# Antibody Fv variants against a bacterial cysteine methyltransferase

Target sequence: MSSKSPIRSSAAGKGRLRKKGGDAFAERVLKIVKKIPRGKVLTYGQVATLAGLPRAARVVGGILFKLGPESRLPWQRVINAQGKISTYRVGSGARQRALLEEEGHRFDRSGAVDLKAVRWWPAPKVLKELGIERDLAAVIRLRLDW

Starting Fv: VH: QVQLQQSGPGLVKPSGTLSLTCAVSGASVSGNVYLSWVRQSPGRGLEWIGGILDGELTKYSPSLKSRVTMSVDQPKNQFSLHLTSVTAADTAVYYCARIPKNGDYWGQGTLVTVSS VL: DIQLTQSPSSLSVSVGDRVTITCRASQAISIFLAWYQQKPGKAPKLLLYAADNLGSGVPSRFSGSGSGTDFTLTISSLQPEDFATYYCQHFYLKIFFGGGTKVEIK

Backbone model:
């Protein structure tokens, strides 16, 4: 995220109430993003899928947009379904590209990485740590676009 | 091109064992793939029998679990169905299926008749 | 176990018609619903997976929608080759099928 990264807006509700489904989803999203290894990426839709709401890619984008400039989460490792950086629209595209290039990613003429080569699938131990049950992991691998 | 070829007897006596084999060419029975048997009868439509994920995780239909066994023969690139203690209710067209990440592949179907 | 209820059980339609088939699950199944087409004497063919994703080689006149318990298959303009029986299917390692919907020529 560039110098325009938002202050983390969700912190206000975090410590007071039993979390609603949306807050629990955001926590799962951040937990997943934290675990993406250097040199690997996920798409917004893939993060949403692992977090339990396969159709919530736009919500994932909003969660990551709200990370403050001091966040150590590897938000740069989340890209769109075409393998491209979508944060140019919010002013963070150049920063995201620089971070990914530092991690060894190469972009082609259209501005895309080769998702087949760099898309992350978590090891079984990591899936367990993320609370992703074996049956869900199997369905994702067989019936969702990974 | 992936092809599933079924083999096995089409006629089985009551109380006997139904045994079918699905030979796969053009792709492996191992790896991240779900191998399954499904049957279809006029009175019950499509009915899942069981499946094996990654050659290791096996699930069977609860209604058939006590009588069904599936197995994978990796050297022959085949997988098989055994259903014991058959009755007329087991008369159906039996299909094997291989479900990789992209798409489904099905055998040609085998009509198995349980004659009393 | 999950039951899938399809409606209608059969349809008499003409080429060019818009066809809508519904499938209802007895409990929430997220988006893990597929649609299959089957013609007499042939194995089922995958049309849609994950509720709304087209299978390989499937024409764009087929579309799907829904999540949770209520799902819909739509054929925007029926073609002669679309007369067949359509099944919904839930896959979560165990597999459950709907009862089918026969789409026939009027």

The site centres on a helical stretch near the methyltransferase's C-terminus, R134 to L144, along with loop residues P54, R55, D145 and W146. It mixes hydrophobic side chains with charged ones, several of them arginines. Binder residues are marked VH or VL and numbered sequentially along each chain; unmarked residues belong to the target.

Every structure and binding effect here is computed, not measured. Each variant is built on the current lead, initially the starting Fv, and compared with it.

## 1. VL F32N + VL Y49R

VL F32 rests against L136, V139 and L144, and framework residue VL Y49 lies along R143. Predicted affinity decreases sharply, and the pair is dropped.

The complex cannot be placed reliably, so the new contacts are unknown. A polar amide facing a hydrophobic patch and a positive charge beside R143 are both plausible causes.

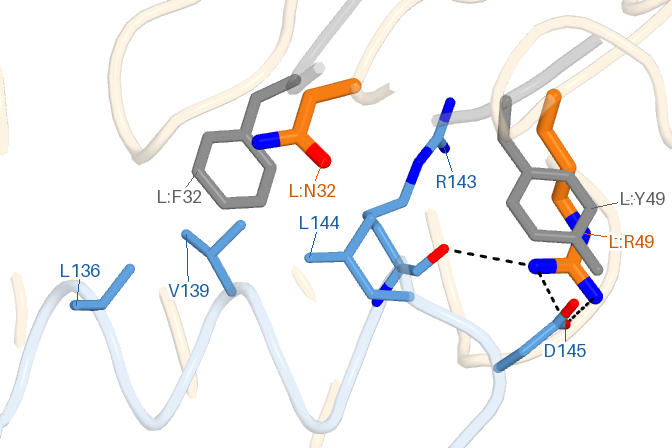
VL F32N + VL Y49R near L136, V139, R143, L144 and D145, with old side chains gray, new ones orange and target residues blue. Dashes in these pictures mark polar contacts in a single prediction; the text counts only contacts that most of the models share.

## 2. VH N32R + VL D52R

VH N32 grazes R141 and L142, while VL D52 forms a salt bridge with R55. Predicted affinity is essentially unchanged, so the lead stays.

VH R32 lies against R141 and VL R52 against R55. Added surface contact may offset the repulsion between like charges.

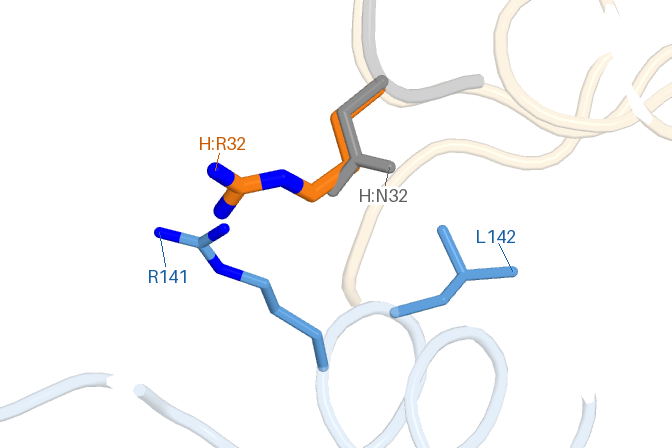
VH N32R with R141 and L142, the old binder overlaid on the new pose.

## 3. VL Y49N + VL D52W

These replace the ring beside R143 and the acid paired with R55. The variant is set aside, as predicted affinity decreases.

Both new residues make only marginal contact with their arginines. The VL Y36 hydrogen bond to R143 and the VL F91 contact with L142 also go. Since variant 2 tolerates losing the salt bridge, removing the VL 49 ring is the likelier cost, though the bulky tryptophan may contribute.

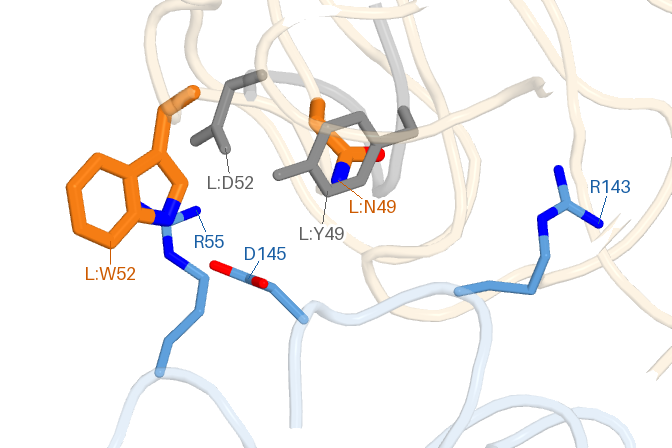
VL Y49N + VL D52W with R55, R143 and D145.

## 4. VH P100K + VL Y92R

VH P100 only brushes L142; VL Y92 covers D135, L136 and V139. Predicted affinity increases, and this becomes the current lead.

VH K100 forms a salt bridge with D145, and VL R92 forms one with D135, which VH K59 releases. The VH K101 backbone now hydrogen-bonds to L142 and R143, while that residue loses its bond to W146 and its close approach to R119. Better charge pairing and a loop freed from proline could both help, but their shares cannot be separated.

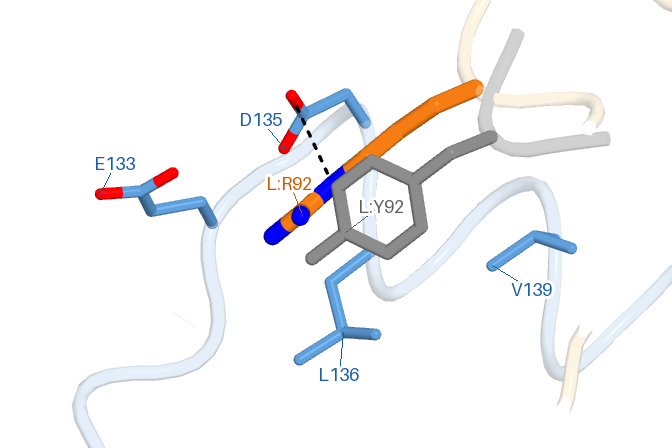
VL Y92R with E133, D135, L136 and V139.

## 5. VH L53Y + VH K101G

VH L53 touches A138. VH K101 bonds through its backbone to L142 and R143, and lies against R143 and D145. An increase in predicted affinity makes this pair part of the current lead.

VH Y53 spans both A138 and L142. Glycine keeps the backbone bonds, although the VH K100 salt bridge lapses. The gain may come from wider hydrophobic coverage, from relieving crowding and positive charge near R143, or both.

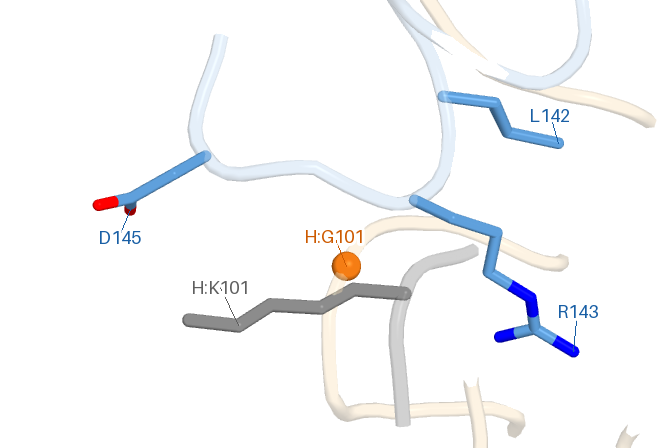
VH K101G with L142, R143 and D145.

## 6. VH Y34R + VH D104T

VH Y34 sits against L142, and VH D104 makes a salt bridge with R143. Here predicted affinity decreases steeply, and neither replacement is kept.

VH R34 still reaches L142, but brings a charge to a hydrophobic surface. Threonine offers R143 a hydrogen bond without countering its charge. VH Y53 also loses L142, and VH G101 its bond to R143. Either replacement could be responsible.

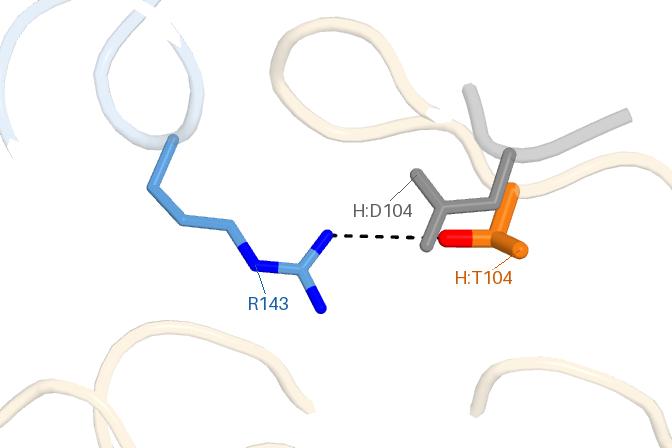
VH D104T with R143.

## 7. VH Y53F + VL A50E

VH Y53 covers A138 and L142, while VL A50 skims R55 and L144. A large decrease in predicted affinity leaves the lead as it is.

Phenylalanine keeps the tyrosine's contacts. The glutamate sits near R55 and R143 without forming a salt bridge, and VL F32 loses V139 and L144. A larger, charged residue at VL 50 may disturb that neighbouring packing.

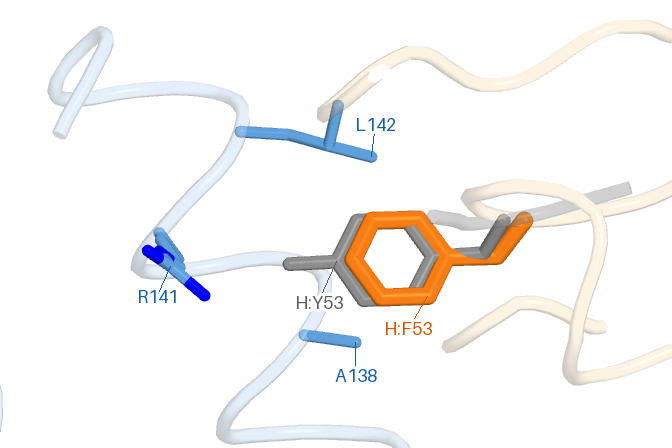
VH Y53F with A138, R141 and L142.

## 8. VH Y53F + VL A34V

The same VH replacement now accompanies one at VL A34, which lies at the edge of R143. Predicted affinity holds steady, and the lead is retained.

VH F53 again covers A138 and L142. Valine gains contact with R143 as VL Y49 loses it. The VH 53 hydroxyl appears dispensable, which points to VL A50E as the likelier problem in variant 7.

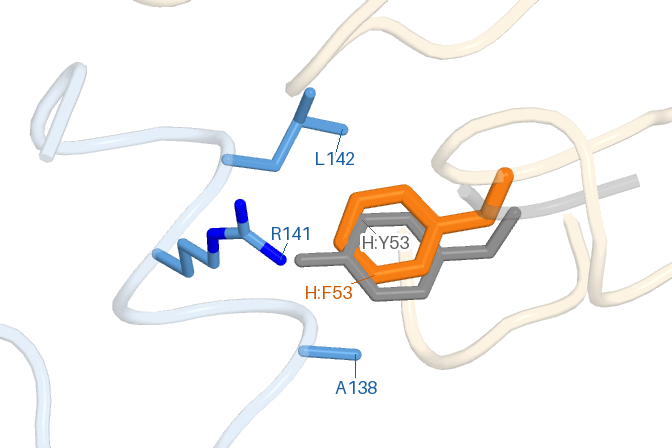
VH Y53F with target residues A138, R141 and L142.

## 9. VL D52Q + VL R92N

VL D52 pairs with R55. In the current lead, VL R92 pairs with E133 and touches D135 and L136. With no appreciable change in predicted affinity, the pair is not adopted.

Glutamine lies against R55, and asparagine makes only a glancing contact with V139. Both salt bridges vanish, suggesting that neither is essential, perhaps because water competes for these charges.

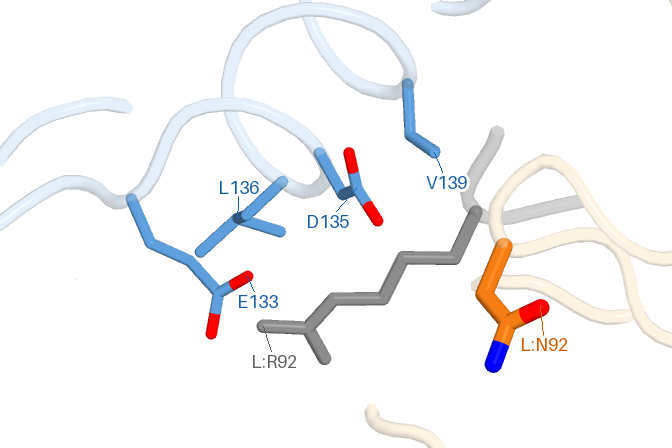
VL R92N with E133, D135, L136 and V139.

## 10. VL F91H

VL F91 nestles against A138, V139 and L142. Predicted affinity stays level, and phenylalanine remains.

Histidine contacts R143 instead, and VL Y36 regains its hydrogen bond to that arginine. These interactions may compensate for the lost hydrophobic contacts.

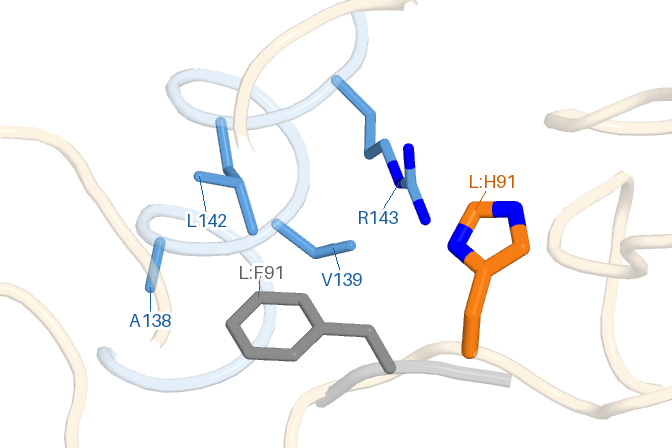
VL F91H with A138, V139, L142 and R143.

## 11. VH G101L + VL I31F

VH G101 makes backbone hydrogen bonds to L142 and R143; VL I31 touches P54, R55 and L144. Enlarging both decreases predicted affinity, so the lead stands.

Leucine keeps the backbone bonds and reaches D145, and phenylalanine keeps the isoleucine's partners. VL F32, however, loses L144. Crowding at either position is possible, but the contacts give no clear explanation.

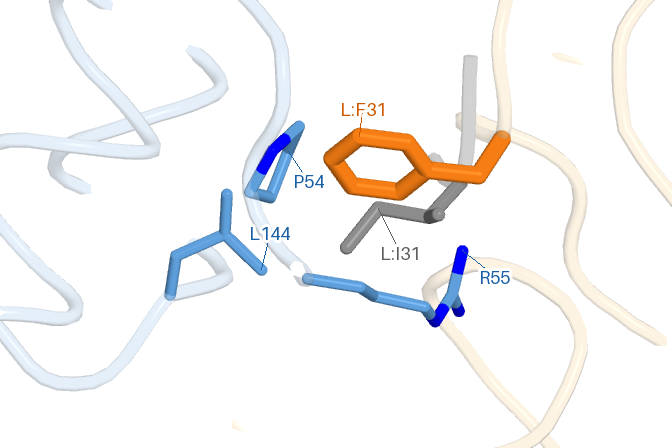
VL I31F with P54, R55 and L144.

## 12. VH N32Y + VL D52N

VH N32 now lies against R141 and hydrogen-bonds to its backbone, while VL D52 pairs with R55. The lead is kept, since predicted affinity is about the same.

Tyrosine also touches and hydrogen-bonds to R141, apparently an even exchange. Asparagine scarcely reaches R55, again suggesting that this salt bridge adds little.

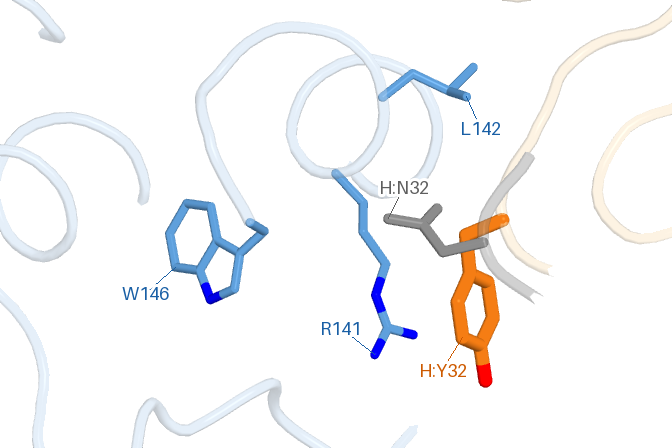
VH N32Y with R141, L142 and W146.

## 13. VL I31N + VL R92F

VL I31 contacts P54, R55 and L144; VL R92 contacts E133, D135 and L136. Predicted affinity shows no real change, and neither is carried forward.

Asparagine retains only a faint contact with R55, and the VL G66 backbone bond to R55 disappears. Phenylalanine spreads over D135, L136 and V139, and the VH K100 salt bridge returns. Gains and losses may cancel, or both positions may simply be permissive.

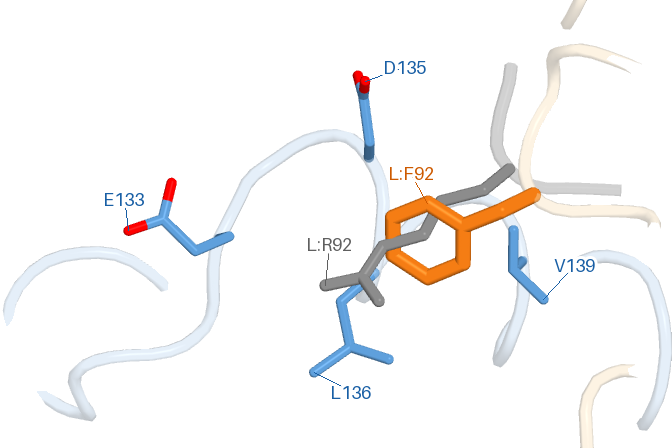
VL R92F with E133, D135, L136 and V139.

## 14. VL D52G

This removes the side chain that forms a salt bridge with R55. Predicted affinity is effectively unaltered, and the lead keeps its aspartate.

Glycine makes no persistent target contact. As a single replacement, it gives the clearest evidence that this salt bridge is dispensable in the model.

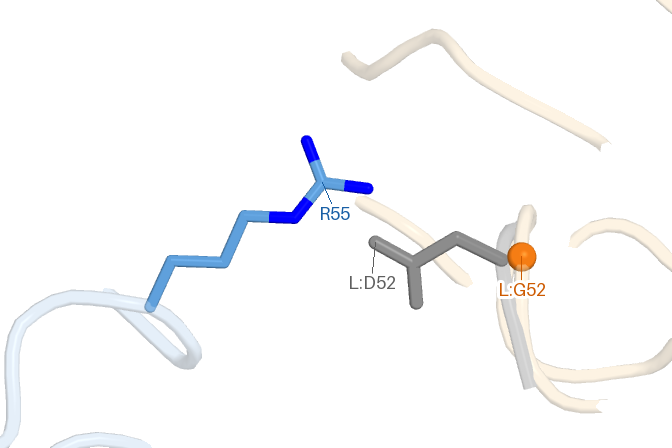
VL D52G with R55.

## 15. VL Y49W

VL Y49 lies along R143. With tryptophan, predicted affinity increases, and the variant becomes the current lead.

The new ring itself only grazes R143, but VL F32 gains contact with that arginine and VH K100 pairs with D145 again. The larger ring may act indirectly by settling its neighbours. The salt bridge alone is an unlikely explanation, since it also returns in variants that bring no gain.

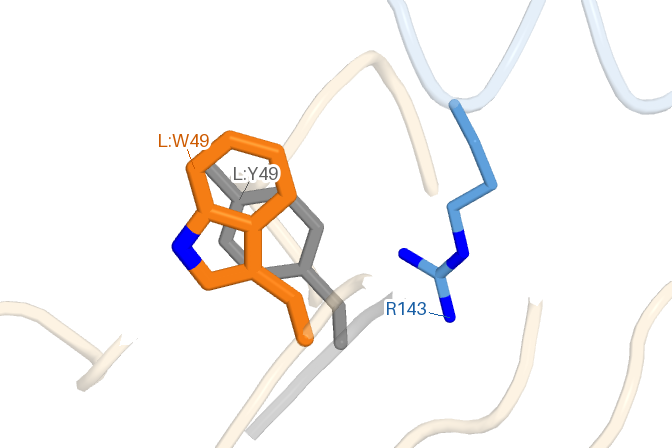
VL Y49W with R143, the old binder overlaid on the new pose.

## 16. VL F91L

VL F91 still rests against A138, V139 and L142. Leucine decreases predicted affinity and is not kept.

Its contact shifts to R143, VL F32 loses V139 and R143, and a salt bridge between VH D54 and R141 breaks. Histidine shifts similarly without a penalty in variant 10, so a flat ring may matter more than hydrophobicity, although the two variants start from different leads.

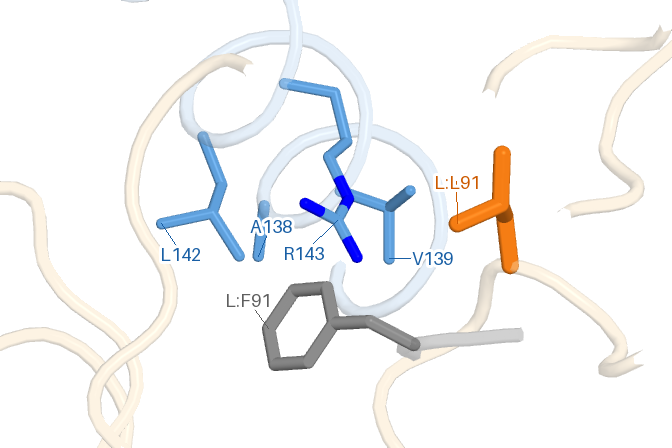
VL F91L with A138, V139, L142 and R143.

## 17. VH I99P + VL S30G

VH I99 presses against L142, and VL S30 lightly touches P54. Predicted affinity decreases greatly, leaving the lead in place.

Proline only skims L142 and R143, and glycine has no lasting contact. VH N32 and VH D54 lose their bonds to R141, and VL I31 loses R55. Proline may distort CDR-H3 while uncovering L142, though a loosened CDR-L1 could also contribute.

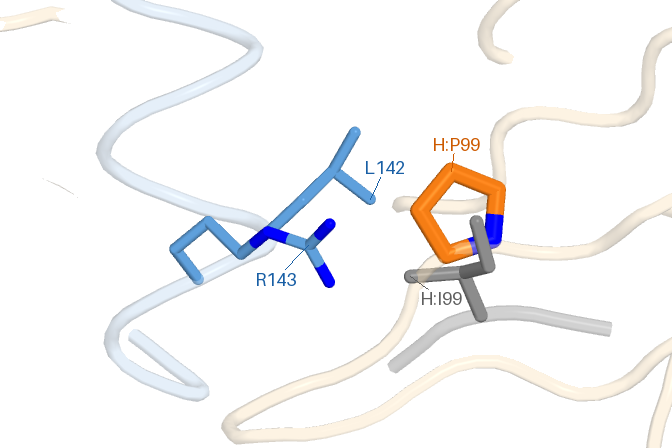
VH I99P with L142 and R143.

## The resulting design

The best design is variant 15, carrying VH L53Y + VH P100K + VH K101G + VL Y49W + VL Y92R. Its predicted affinity is far above that of the starting Fv, and its interface is modelled with confidence.

Final Fv: VH: QVQLQQSGPGLVKPSGTLSLTCAVSGASVSGNVYLSWVRQSPGRGLEWIGGIYDGELTKYSPSLKSRVTMSVDQPKNQFSLHLTSVTAADTAVYYCARIKGNGDYWGQGTLVTVSS VL: DIQLTQSPSSLSVSVGDRVTITCRASQAISIFLAWYQQKPGKAPKLLLWAADNLGSGVPSRFSGSGSGTDFTLTISSLQPEDFATYYCQHFRLKIFFGGGTKVEIK

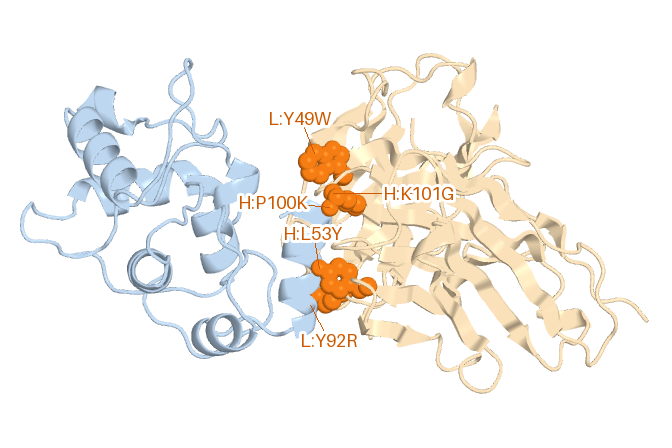
The whole final complex, with the target pale blue, the binder pale orange and side chains that differ from the start shown as orange spheres.

## What this target wants

The predictions favor hydrophobic, largely aromatic coverage of A138, V139, L142 and L144. VH Y34, VH Y53, VH I99, VL F32 and VL F91 provide it, with phenylalanine tolerated at VH 53 and histidine at VL 91.

Around R143, they favor keeping the acid at VH 104 and a large ring at VL 49, where tryptophan gives the only gain traced to a single replacement. Glycine at VH 101 suits the backbone hydrogen bonds, with lysine at VH 100 facing D145. VH 32, VL 52 and VL 92 accept varied side chains, so a visible salt bridge need not add predicted affinity.

The predictions disfavor leucine at VL 91. From paired replacements only, they also caution against polar or charged substitutes for the rings at VH 34, VL 32 and VL 49, losing the VH 104 charge, glutamate at VL 50, proline at VH 99, and added bulk at VH 101 and VL 31 together.